# Shaping a nanobody interface against a DUF6314 protein

A lone tryptophan sits among the tyrosines, phenylalanines and methionines of this binding site, which is built mostly from β-strands and also includes charged loops. The target is a DUF6314 domain-containing protein from Paracoccaceae, possibly one domain of the full protein, and the binder is a 113-residue nanobody. Nothing here is measured in a laboratory: structures and outcomes alike are computed predictions.

Target sequence: MTPEHIADFAGRWQLSRRIDDAQAGQVLTFDGLCEIAQTKDGGDWLYREEGHMTLPDGGRMAGTRQYLWRQVGQTIAVFFEDGRFFHDFALEPSVSADHWCDPDQYAVSYDFEDWPNWSATWTVKGPRKDYVMATKFAKFLEK

Starting nanobody: QVQLQESGGGLVQPGGSLRLSCAASGTTSRKRAFGWYRQAPGKERELVASIMMGEFILYAESVEGRFTISRDNVKNTLYLQMNSLKPEDTAMYYCRDLQTDSWGQGTQVTVSS

Predicted starting complex, target first:
């Protein structure tokens, strides 16, 4: 079973992220919550994550990220908070896209084959960047 | 050839606010990673806040909920809004372009009663 509509993402998700930074020779982890909810005004959906990153030395930093999501046919278009286009992905069991941002090459893949568990993996390679960032999402179950 | 210039520092009482600015010349700021660092006398320079790939924002725990990093892509300017300032926030504040590893000259923030 895979998502067919942006509303299938609605609600809160527990997320865990691992960043393997080959350039720096280190691994970072991030744990937190993501909320995806429709905004009142435009039909767009707000994607918001928050949590804490654990640095290699055990130090912690608070992290946040926000996007706007919009369904266009069978794709989800992702925009930065200021409305600039970031990327899109098809609502298929497994989907990949490349994204060139000079001088770096970005690639993203989404995996919905174990829905409602899903994941997103970014691979970034450039003159000063070489990392893989894998995020897993699980439905947040409030008790 | 990235040049960074900080401004907005000064003397402020505890609980007060300041907004630091970092103007970048010769760069686009849209997807570049930037950070604010600070250094108190006799201490190591520490990361305070950063904007990373995909607009992922990080804050040191000591400033979480009090400081806000942002940017204006039209002006190529990075900001640090500092609220509820404490004496422990007294330091020289630097912005850094994480792509090129370039630093500004710094702006002094002093929080004193």
């Amino acid at each position: 079973m895979t998502p067919e509509h942006i509303a299938d993402f609605a609600g809160r998700w527990q997320l865990s992220r691992r960043i393997d930074d080959a350039q720096a020779g280190q691994v970072l982890t991030f744990d937190g919550l993501c909320e995806i909810a429709q905004t009142k005004d435009g039909g767009d959906w707000l994607y918001r994550e928050e949590g804490h990153m654990t640095l290699p030395d055990g130090g912690r930093m608070a992290g946040t990220r926000q996007y706007l999501w919009r369904q266009v046919g069978q794709t989800i278009a992702v925009f930065f908070e200021d409305g600039r286009f970031f990327h899109d992905f098809a609502l298929e069991p497994s989907v990949s896209a490349d994204h060139w941002c000079d001088p770096d090459q970005y690639a993203v893949s989404y995996d919905f084959e174990d829905w409602p568990n899903w994941s997103a993996t970014w691979t970034v390679k450039g003159p000063r960047k070489d990392y893989v960032m894998a995020t897993k999402f699980a439905k947040f179950l409030e008790k | 050839q990235v040049q960074l210039q900080e401004s907005g520092g000064g003397l402020v009482q505890p609980g007060g606010s300041l907004r630091l600015s970092c103007a970048a010349s010769g760069t686009t700021s849209r997807k570049r990673a930037f950070g604010w660092y600070r250094q108190a006398p006799g201490k190591e320079r520490e990361l305070v806040a950063s904007i990373m790939m995909g607009e992922f924002i990080l804050y040191a725990e000591s400033v979480e909920g009090r400081f806000t990093i942002s940017r204006d892509n039209v002006k190529n300017t990075l900001y640090l809004q500092m609220n509820s300032l404490k004496p422990e926030d007294t330091a020289m504040y630097y912005c850094r372009d994480l792509q090129t590893d370039s630093w500004g000259q710094g702006t002094q923030v002093t929080v004193s009663s």

Residues are numbered sequentially along each chain, not by an antibody scheme. The starting design binds in the model mainly through CDR2, whose Ile57 and Tyr59 pair backbone to backbone with the target's Thr64 and Ala62. Lys31 in CDR1, Gln99 in CDR3 and parts of the framework also touch the target. Each mutant is built on, and compared with, the baseline, meaning the best design so far.

## 1. Phe56 to Arg and Leu58 to Pro

Changing Phe56 to Arg and Leu58 to Pro, both in CDR2, gives a mutant that ranks far lower. In the baseline, Phe56 rests on the target's Phe30, Met53 and Gly63 to Arg65, while Leu58 covers target Met53 and Met61. The mutant cannot be placed reliably. A charge on this greasy surface and a proline within a paired strand are both plausible causes.

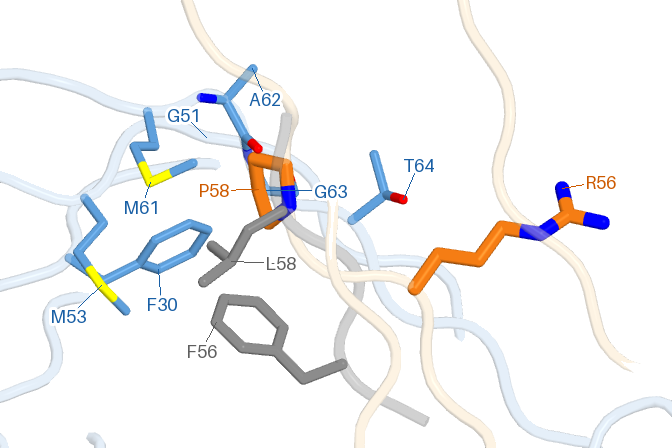
Phe56 to Arg and Leu58 to Pro are laid onto the baseline pose, with old side chains gray, new ones orange and target residues, including Phe30, Met53 and Met61, blue. In every panel, a dashed line is a polar contact in that particular model; the text goes by what most predictions agree on, which may be fewer bonds.

## 2. Gly54 to Arg

With Gly54 to Arg in CDR2, the modelled interface deteriorates. The backbone hydrogen bond to target Tyr67 survives, and the new side chain reaches target Phe80, Phe86, Tyr106 and Trp122. Elsewhere, binder Lys31 loses its hydrogen bond to target His99, and binder Met53 leaves Tyr106. This aromatic pocket may be a poor home for a long, charged side chain.

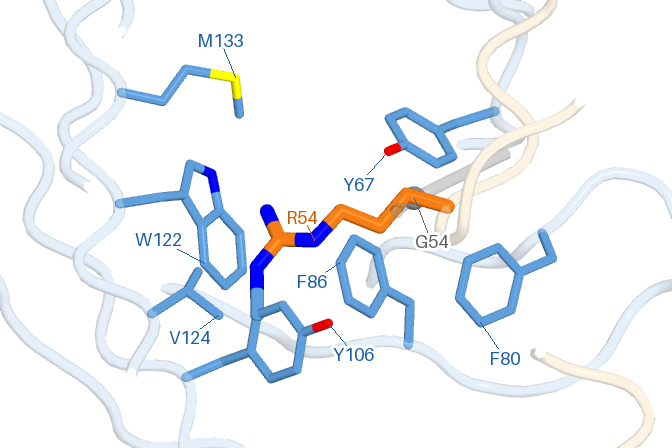
Gly54 to Arg is shown with target Tyr67, Phe80, Phe86, Tyr106 and Trp122.

## 3. Leu58 to Arg and Tyr59 to Leu

The mutant carrying Leu58 to Arg and Tyr59 to Leu ranks far lower. No dependable pose emerges, so the fate of the backbone bond from position 59 to target Ala62 is unknown. Arginine seems ill suited to the target methionines that Leu58 covers, although the two substitutions are not separated here.

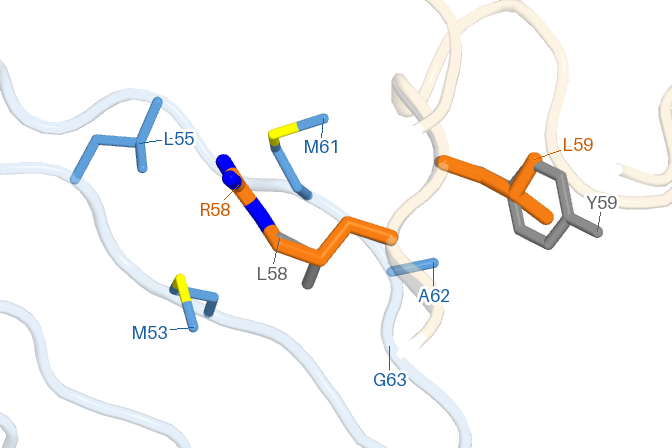
Leu58 to Arg and Tyr59 to Leu are laid onto the baseline pose near target Met53, Met61 and Ala62.

## 4. Tyr59 to Ile

Tyr59 to Ile leaves the ranking about level, and the baseline stands. Isoleucine makes the same backbone bond to target Ala62, while binder Met53 loses touch with target Tyr131. A main-chain bond needs no aromatic ring, which probably explains the tolerance.

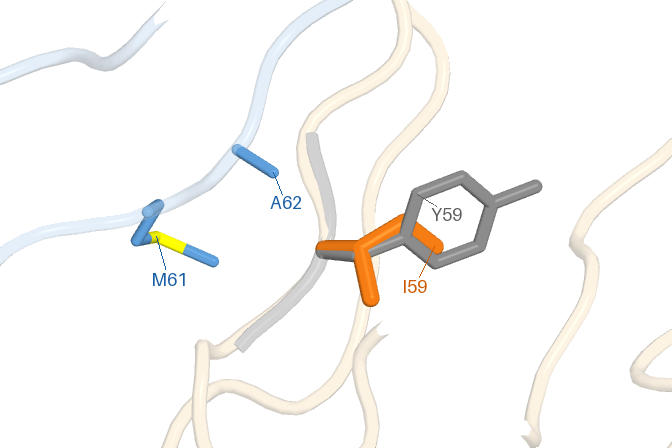
Tyr59 to Ile is shown beside target Met61 and Ala62.

## 5. Glu55 to Val

Replacing Glu55 with Val in CDR2 makes the mutant rank lower. The glutamate lies against target Phe80 and forms a salt bridge with target Arg84. Valine cannot make that bridge, and its branching may constrain the loop, but the mutant's placement is too uncertain to reveal the cause.

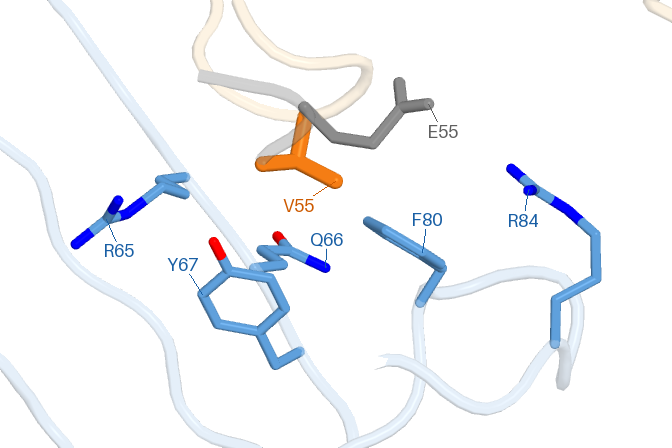
Glu55 to Val is shown near target Arg65, Phe80 and Arg84.

## 6. Leu58 to Trp and Tyr59 to Ile

When Leu58 to Trp joins Tyr59 to Ile, the modelled interface deteriorates sharply. The nanobody has no convincing position on the target. Because Ile59 is neutral alone, suspicion falls on the tryptophan, which may be too bulky to sit on target Met53 and Met61 while the neighbouring backbone stays paired.

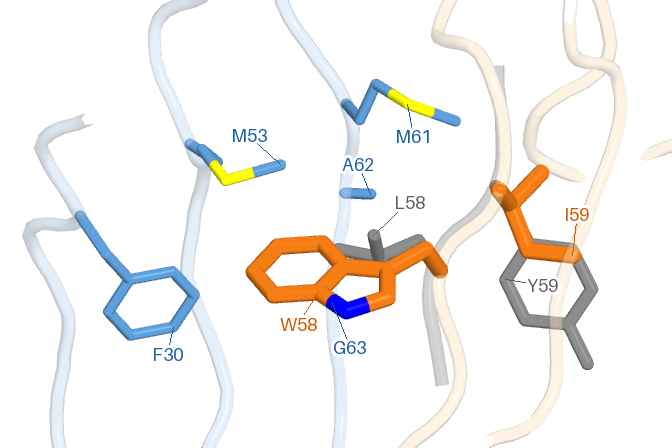
Leu58 to Trp and Tyr59 to Ile are shown with target Phe30, Met53, Met61 and Ala62.

## 7. Phe56 to Lys and Leu58 to Arg

Phe56 to Lys together with Leu58 to Arg ranks far below the baseline. Again the pose is unresolved. Both hydrophobic side chains over the target's Phe30 and methionines become positively charged, and stripping water from such charges is probably costly. How much each contributes is unknown.

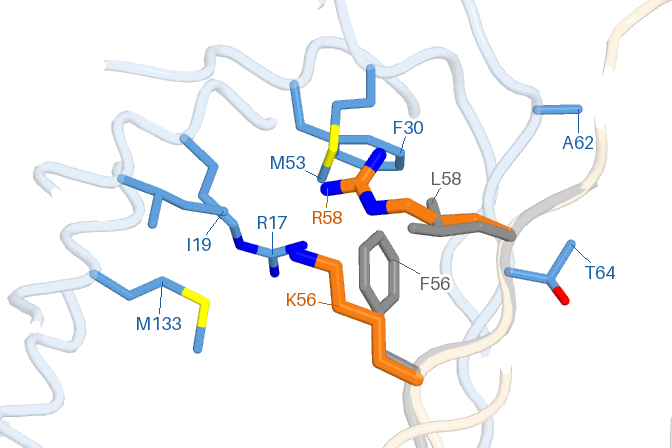
Phe56 to Lys and Leu58 to Arg are laid onto the baseline pose near target Arg17, Phe30 and Met53.

## 8. Gly54 to Trp and Leu58 to Ala

Combining Gly54 to Trp with Leu58 to Ala yields a lower-ranking mutant. Trp54 keeps the backbone bond to target Tyr67 and meets target Phe80, Phe86, His99 and Tyr106, while binder Lys31 loses Phe80 and its bond to His99. Ala58 still touches target Met61 but falls short of target Met53. Crowding at 54, thinner coverage at 58, or both could be responsible.

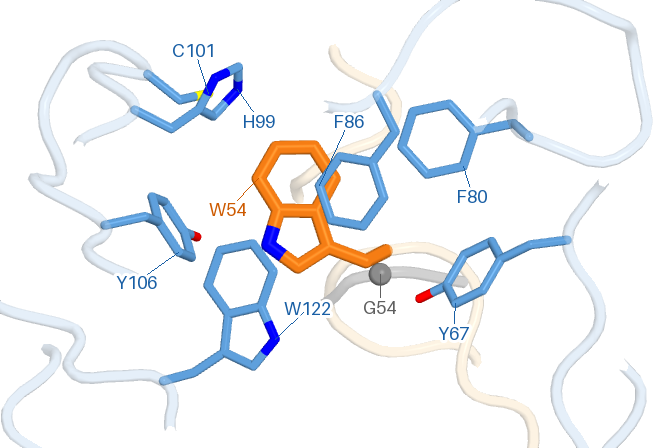
Gly54 to Trp is shown among target Phe80, Phe86, His99 and Tyr106.

## 9. Gly54 to Ile and Glu55 to Asp

With Gly54 to Ile and Glu55 to Asp, the modelled interface improves, and this mutant becomes the baseline. Ile54 retains the bond to target Tyr67 and adds packing against target Phe86 and Tyr106. Asp55 only grazes target Thr64, Arg65 and Phe80, with no bridge to Arg84. Binder Lys31 loses target Phe80, His99 and Cys101.

A compact hydrophobe may suit the aromatic pocket better than arginine or tryptophan, though neither substitution is tested alone. Since the Arg84 bridge and the His99 bond disappear here too, their loss is an incomplete explanation for the earlier declines.

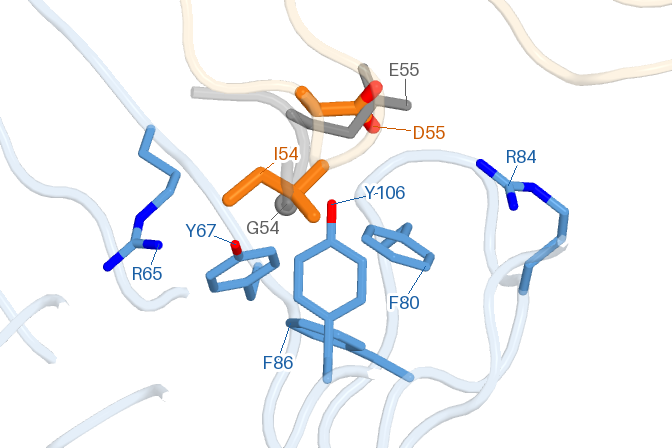
Gly54 to Ile and Glu55 to Asp are shown with target Tyr67, Phe80, Arg84, Phe86 and Tyr106.

## 10. Gln99 to Asp

Gln99 to Asp in CDR3 ranks higher and is carried forward. In the baseline, the glutamine only brushes target Arg128 and Lys129. Aspartate restores the backbone hydrogen bond to Arg128 seen in the starting design, and binder Lys31 returns to target Phe80. A negative charge plausibly helps settle CDR3 beside these basic residues.

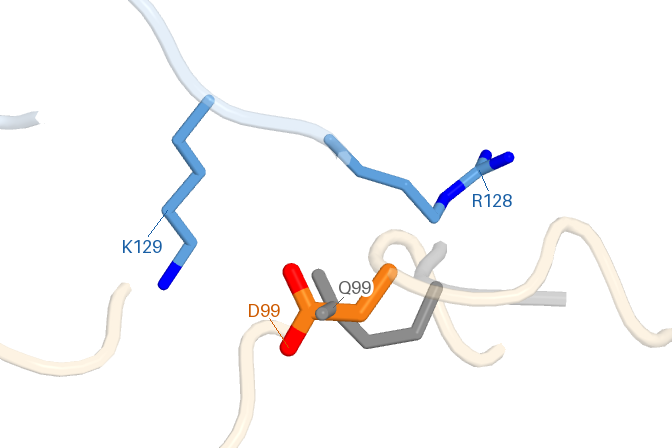
Gln99 to Asp is shown beside target Arg128 and Lys129.

## 11. Leu58 to Phe and Tyr59 to Leu

After Leu58 to Phe and Tyr59 to Leu, the modelled interface deteriorates. Phe58 keeps both target methionines and adds Gly63, and Leu59 preserves the bond to target Ala62. Binder Arg30 gains target Phe80 and a salt bridge to Asp82 but approaches the like-charged Arg84. Binder Lys31 leaves Arg84, and binder Met53 leaves target Tyr106. These mixed shifts offer no clear explanation.

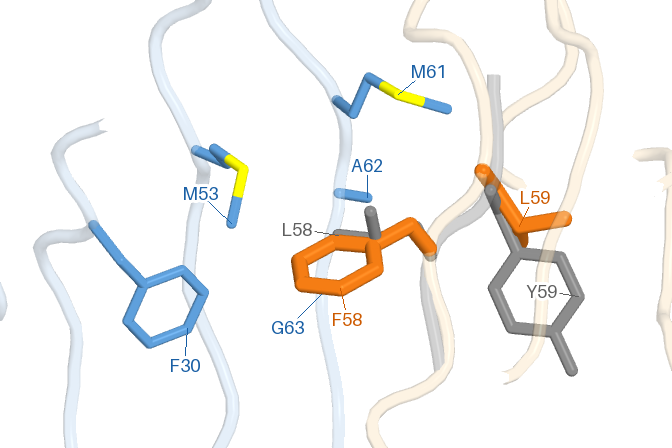
Leu58 to Phe and Tyr59 to Leu are shown with target Met53, Met61, Ala62 and Gly63.

## 12. Met53 to Leu and Tyr59 to Phe

The binder's Met53 to Leu, paired with Tyr59 to Phe, ranks lower. These CDR2 positions keep their contacts with target Tyr106 and Ala62, respectively. In CDR1, Lys31 trades target Arg84 for Cys101, and Arg30 moves near Arg84. That repulsion may contribute, but the substituted residues' own contacts do not account for the result.

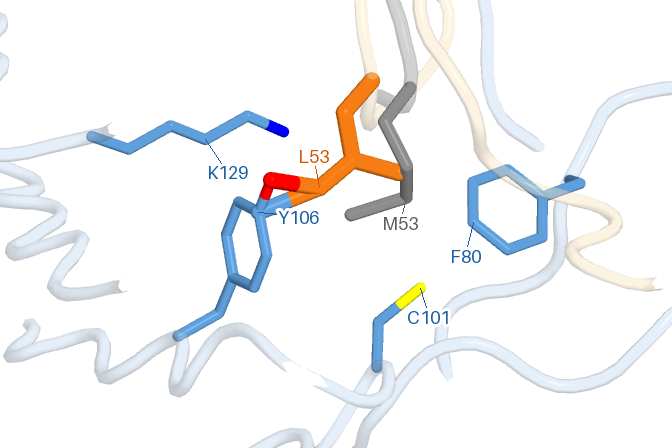
Binder Met53 to Leu is shown near target Phe80, Cys101, Tyr106 and Lys129.

## 13. Phe56 to Leu and Ile57 to Lys

Phe56 to Leu with Ile57 to Lys ranks higher, and both substitutions enter the baseline. Leu56 gives up target Met53 but still covers Phe30 and Gly63 to Arg65. Lys57 keeps the backbone pairing with target Thr64 and adds a salt bridge to Glu81. Binder Arg30 gains target Phe80 and a bridge to Asp82, Lys31 exchanges target Arg84 for Phe86, and binder Met53 leaves target Tyr106.

Neighbouring side chains on a strand point opposite ways, which may be why a charge fits at 57 while 56 and 58 face a greasy surface. The gain belongs to the pair.

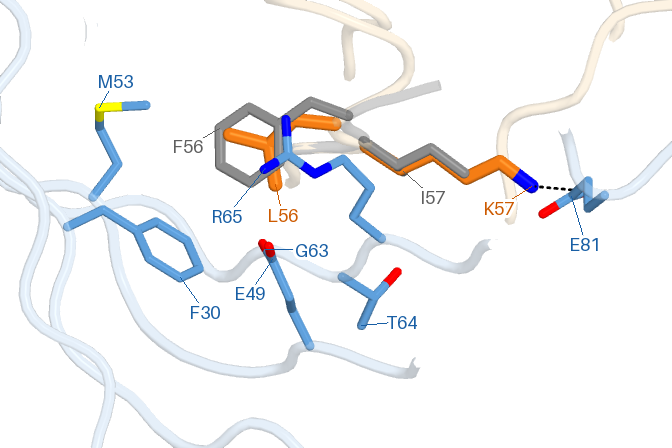
Phe56 to Leu and Ile57 to Lys are shown with target Phe30, Thr64, Arg65 and Glu81.

## 14. Met53 to Leu

On its own, the binder's Met53 to Leu barely moves the ranking and is not kept. The methionine now lies against target Ile19, Leu28 and Tyr131, with a backbone bond to Arg65. Leucine preserves all of this except the Leu28 contact, suggesting that a similarly sized hydrophobe suffices in this baseline.

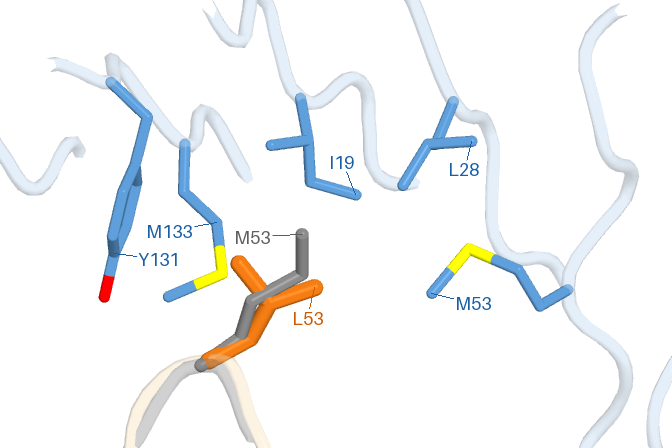
Binder Met53 to Leu is shown among target Ile19, Leu28, Tyr131 and Met133.

## 15. Met52 to Val and Met53 to Leu

Introducing Met52 to Val and Met53 to Leu into CDR2 leaves the modelled interface about as good as before, so the baseline stays. Neither residue at 52 touches the target consistently. Leu53 keeps the Arg65 bond and swaps target Leu28 for Met133, apparently an even exchange of hydrophobic partners.

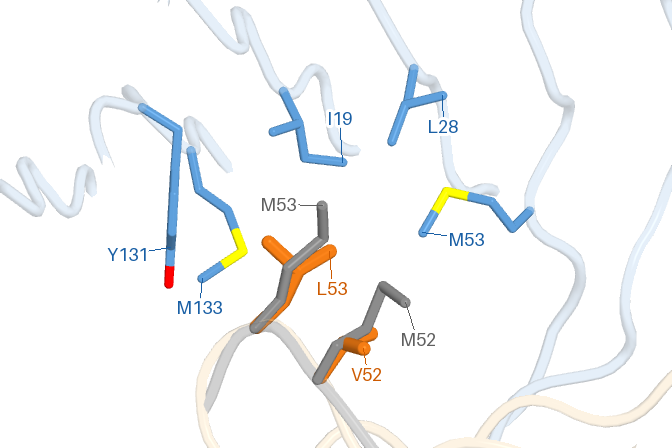
Binder Met52 to Val and Met53 to Leu are shown near target Ile19, Leu28, Tyr131 and Met133.

## 16. Arg30 to Thr and Asp55 to Trp

Arg30 to Thr in CDR1, with Asp55 to Trp in CDR2, ranks roughly level, and neither is adopted. Thr30 rests against target Arg84, giving up Phe80 and the Asp82 bridge. Trp55 lies on target Phe80, as the aspartate now does. Neither original charge looks essential, although opposing effects could cancel.

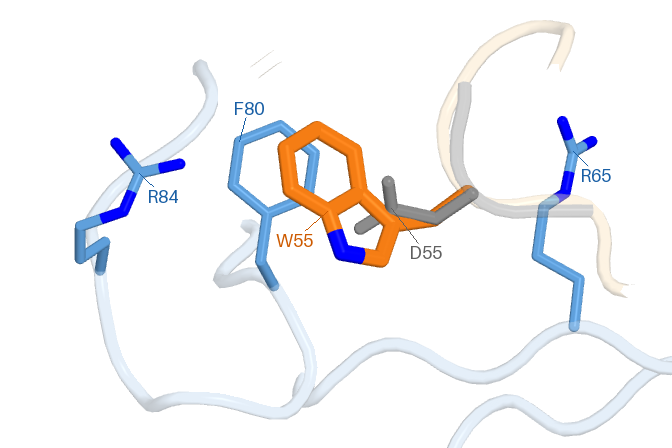
Asp55 to Trp is shown beside target Arg65, Phe80 and Arg84.

## 17. Arg30 to Lys and Leu56 to Ile

For Arg30 to Lys plus Leu56 to Ile, the ranking is essentially unchanged, and the baseline holds. Lys30 leaves target Phe80 and Asp82 for the like-charged Arg84. Ile56 keeps target Arg65 and gains Arg17 but loses Phe30, Gly63 and Thr64, while binder Met53 loses target Leu28. The contacts do not explain why these losses cost so little.

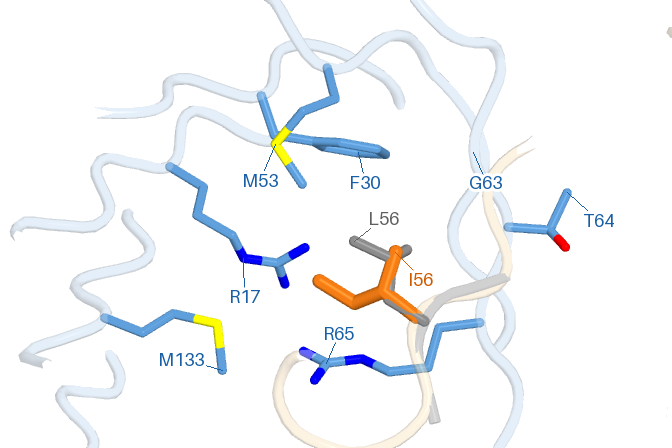
Leu56 to Ile is shown with target Arg17, Phe30, Thr64 and Arg65.

## What the target asks of a binder

The best design is mutant 13, which carries Gly54 to Ile, Glu55 to Asp, Phe56 to Leu, Ile57 to Lys and Gln99 to Asp. It ranks far higher than the starting nanobody, and its interface is predicted with confidence.

Final nanobody: QVQLQESGGGLVQPGGSLRLSCAASGTTSRKRAFGWYRQAPGKERELVASIMMIDLKLYAESVEGRFTISRDNVKNTLYLQMNSLKPEDTAMYYCRDLDTDSWGQGTQVTVSS

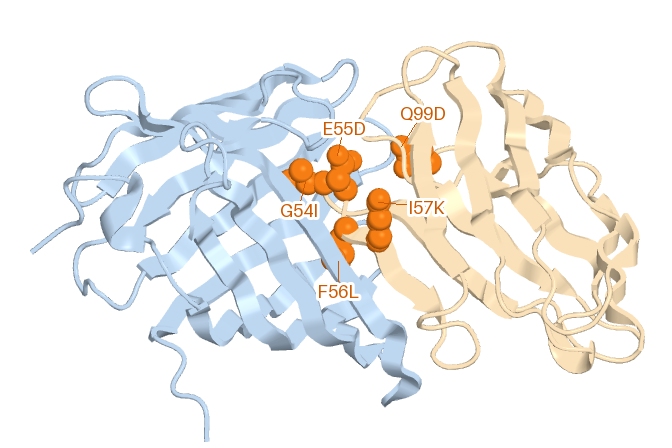
The final complex has the target in pale blue, the binder in pale orange and the side chains that differ from the start as orange spheres.

The predictions favor an interface carried by CDR2, with the backbone at 57 and 59 paired to target Thr64 and Ala62. Around this strand they favor medium-sized hydrophobes: methionine or leucine at 53 by target Ile19 and Tyr131, leucine or isoleucine at 56, and leucine at 58 over the target methionines. Isoleucine at 54, introduced with Asp55, ends up nestled against target Tyr67, Phe86, Tyr106, Trp122 and Met133.

Charges are favored where they find partners. Binder Lys57 pairs with target Glu81, and in the final model Asp99 bridges to target Lys129 despite the nearby Asp104. Binder Lys31 lies along the aromatic residues and bonds to target His99, while position 30 appears more forgiving.

The predictions argue against positive charges at 56 and 58, arginine or tryptophan at 54, and valine at 55 in the starting loop. Every mutant that replaces Leu58 ranks lower, always with a second substitution present, so keeping that leucine is the cautious choice.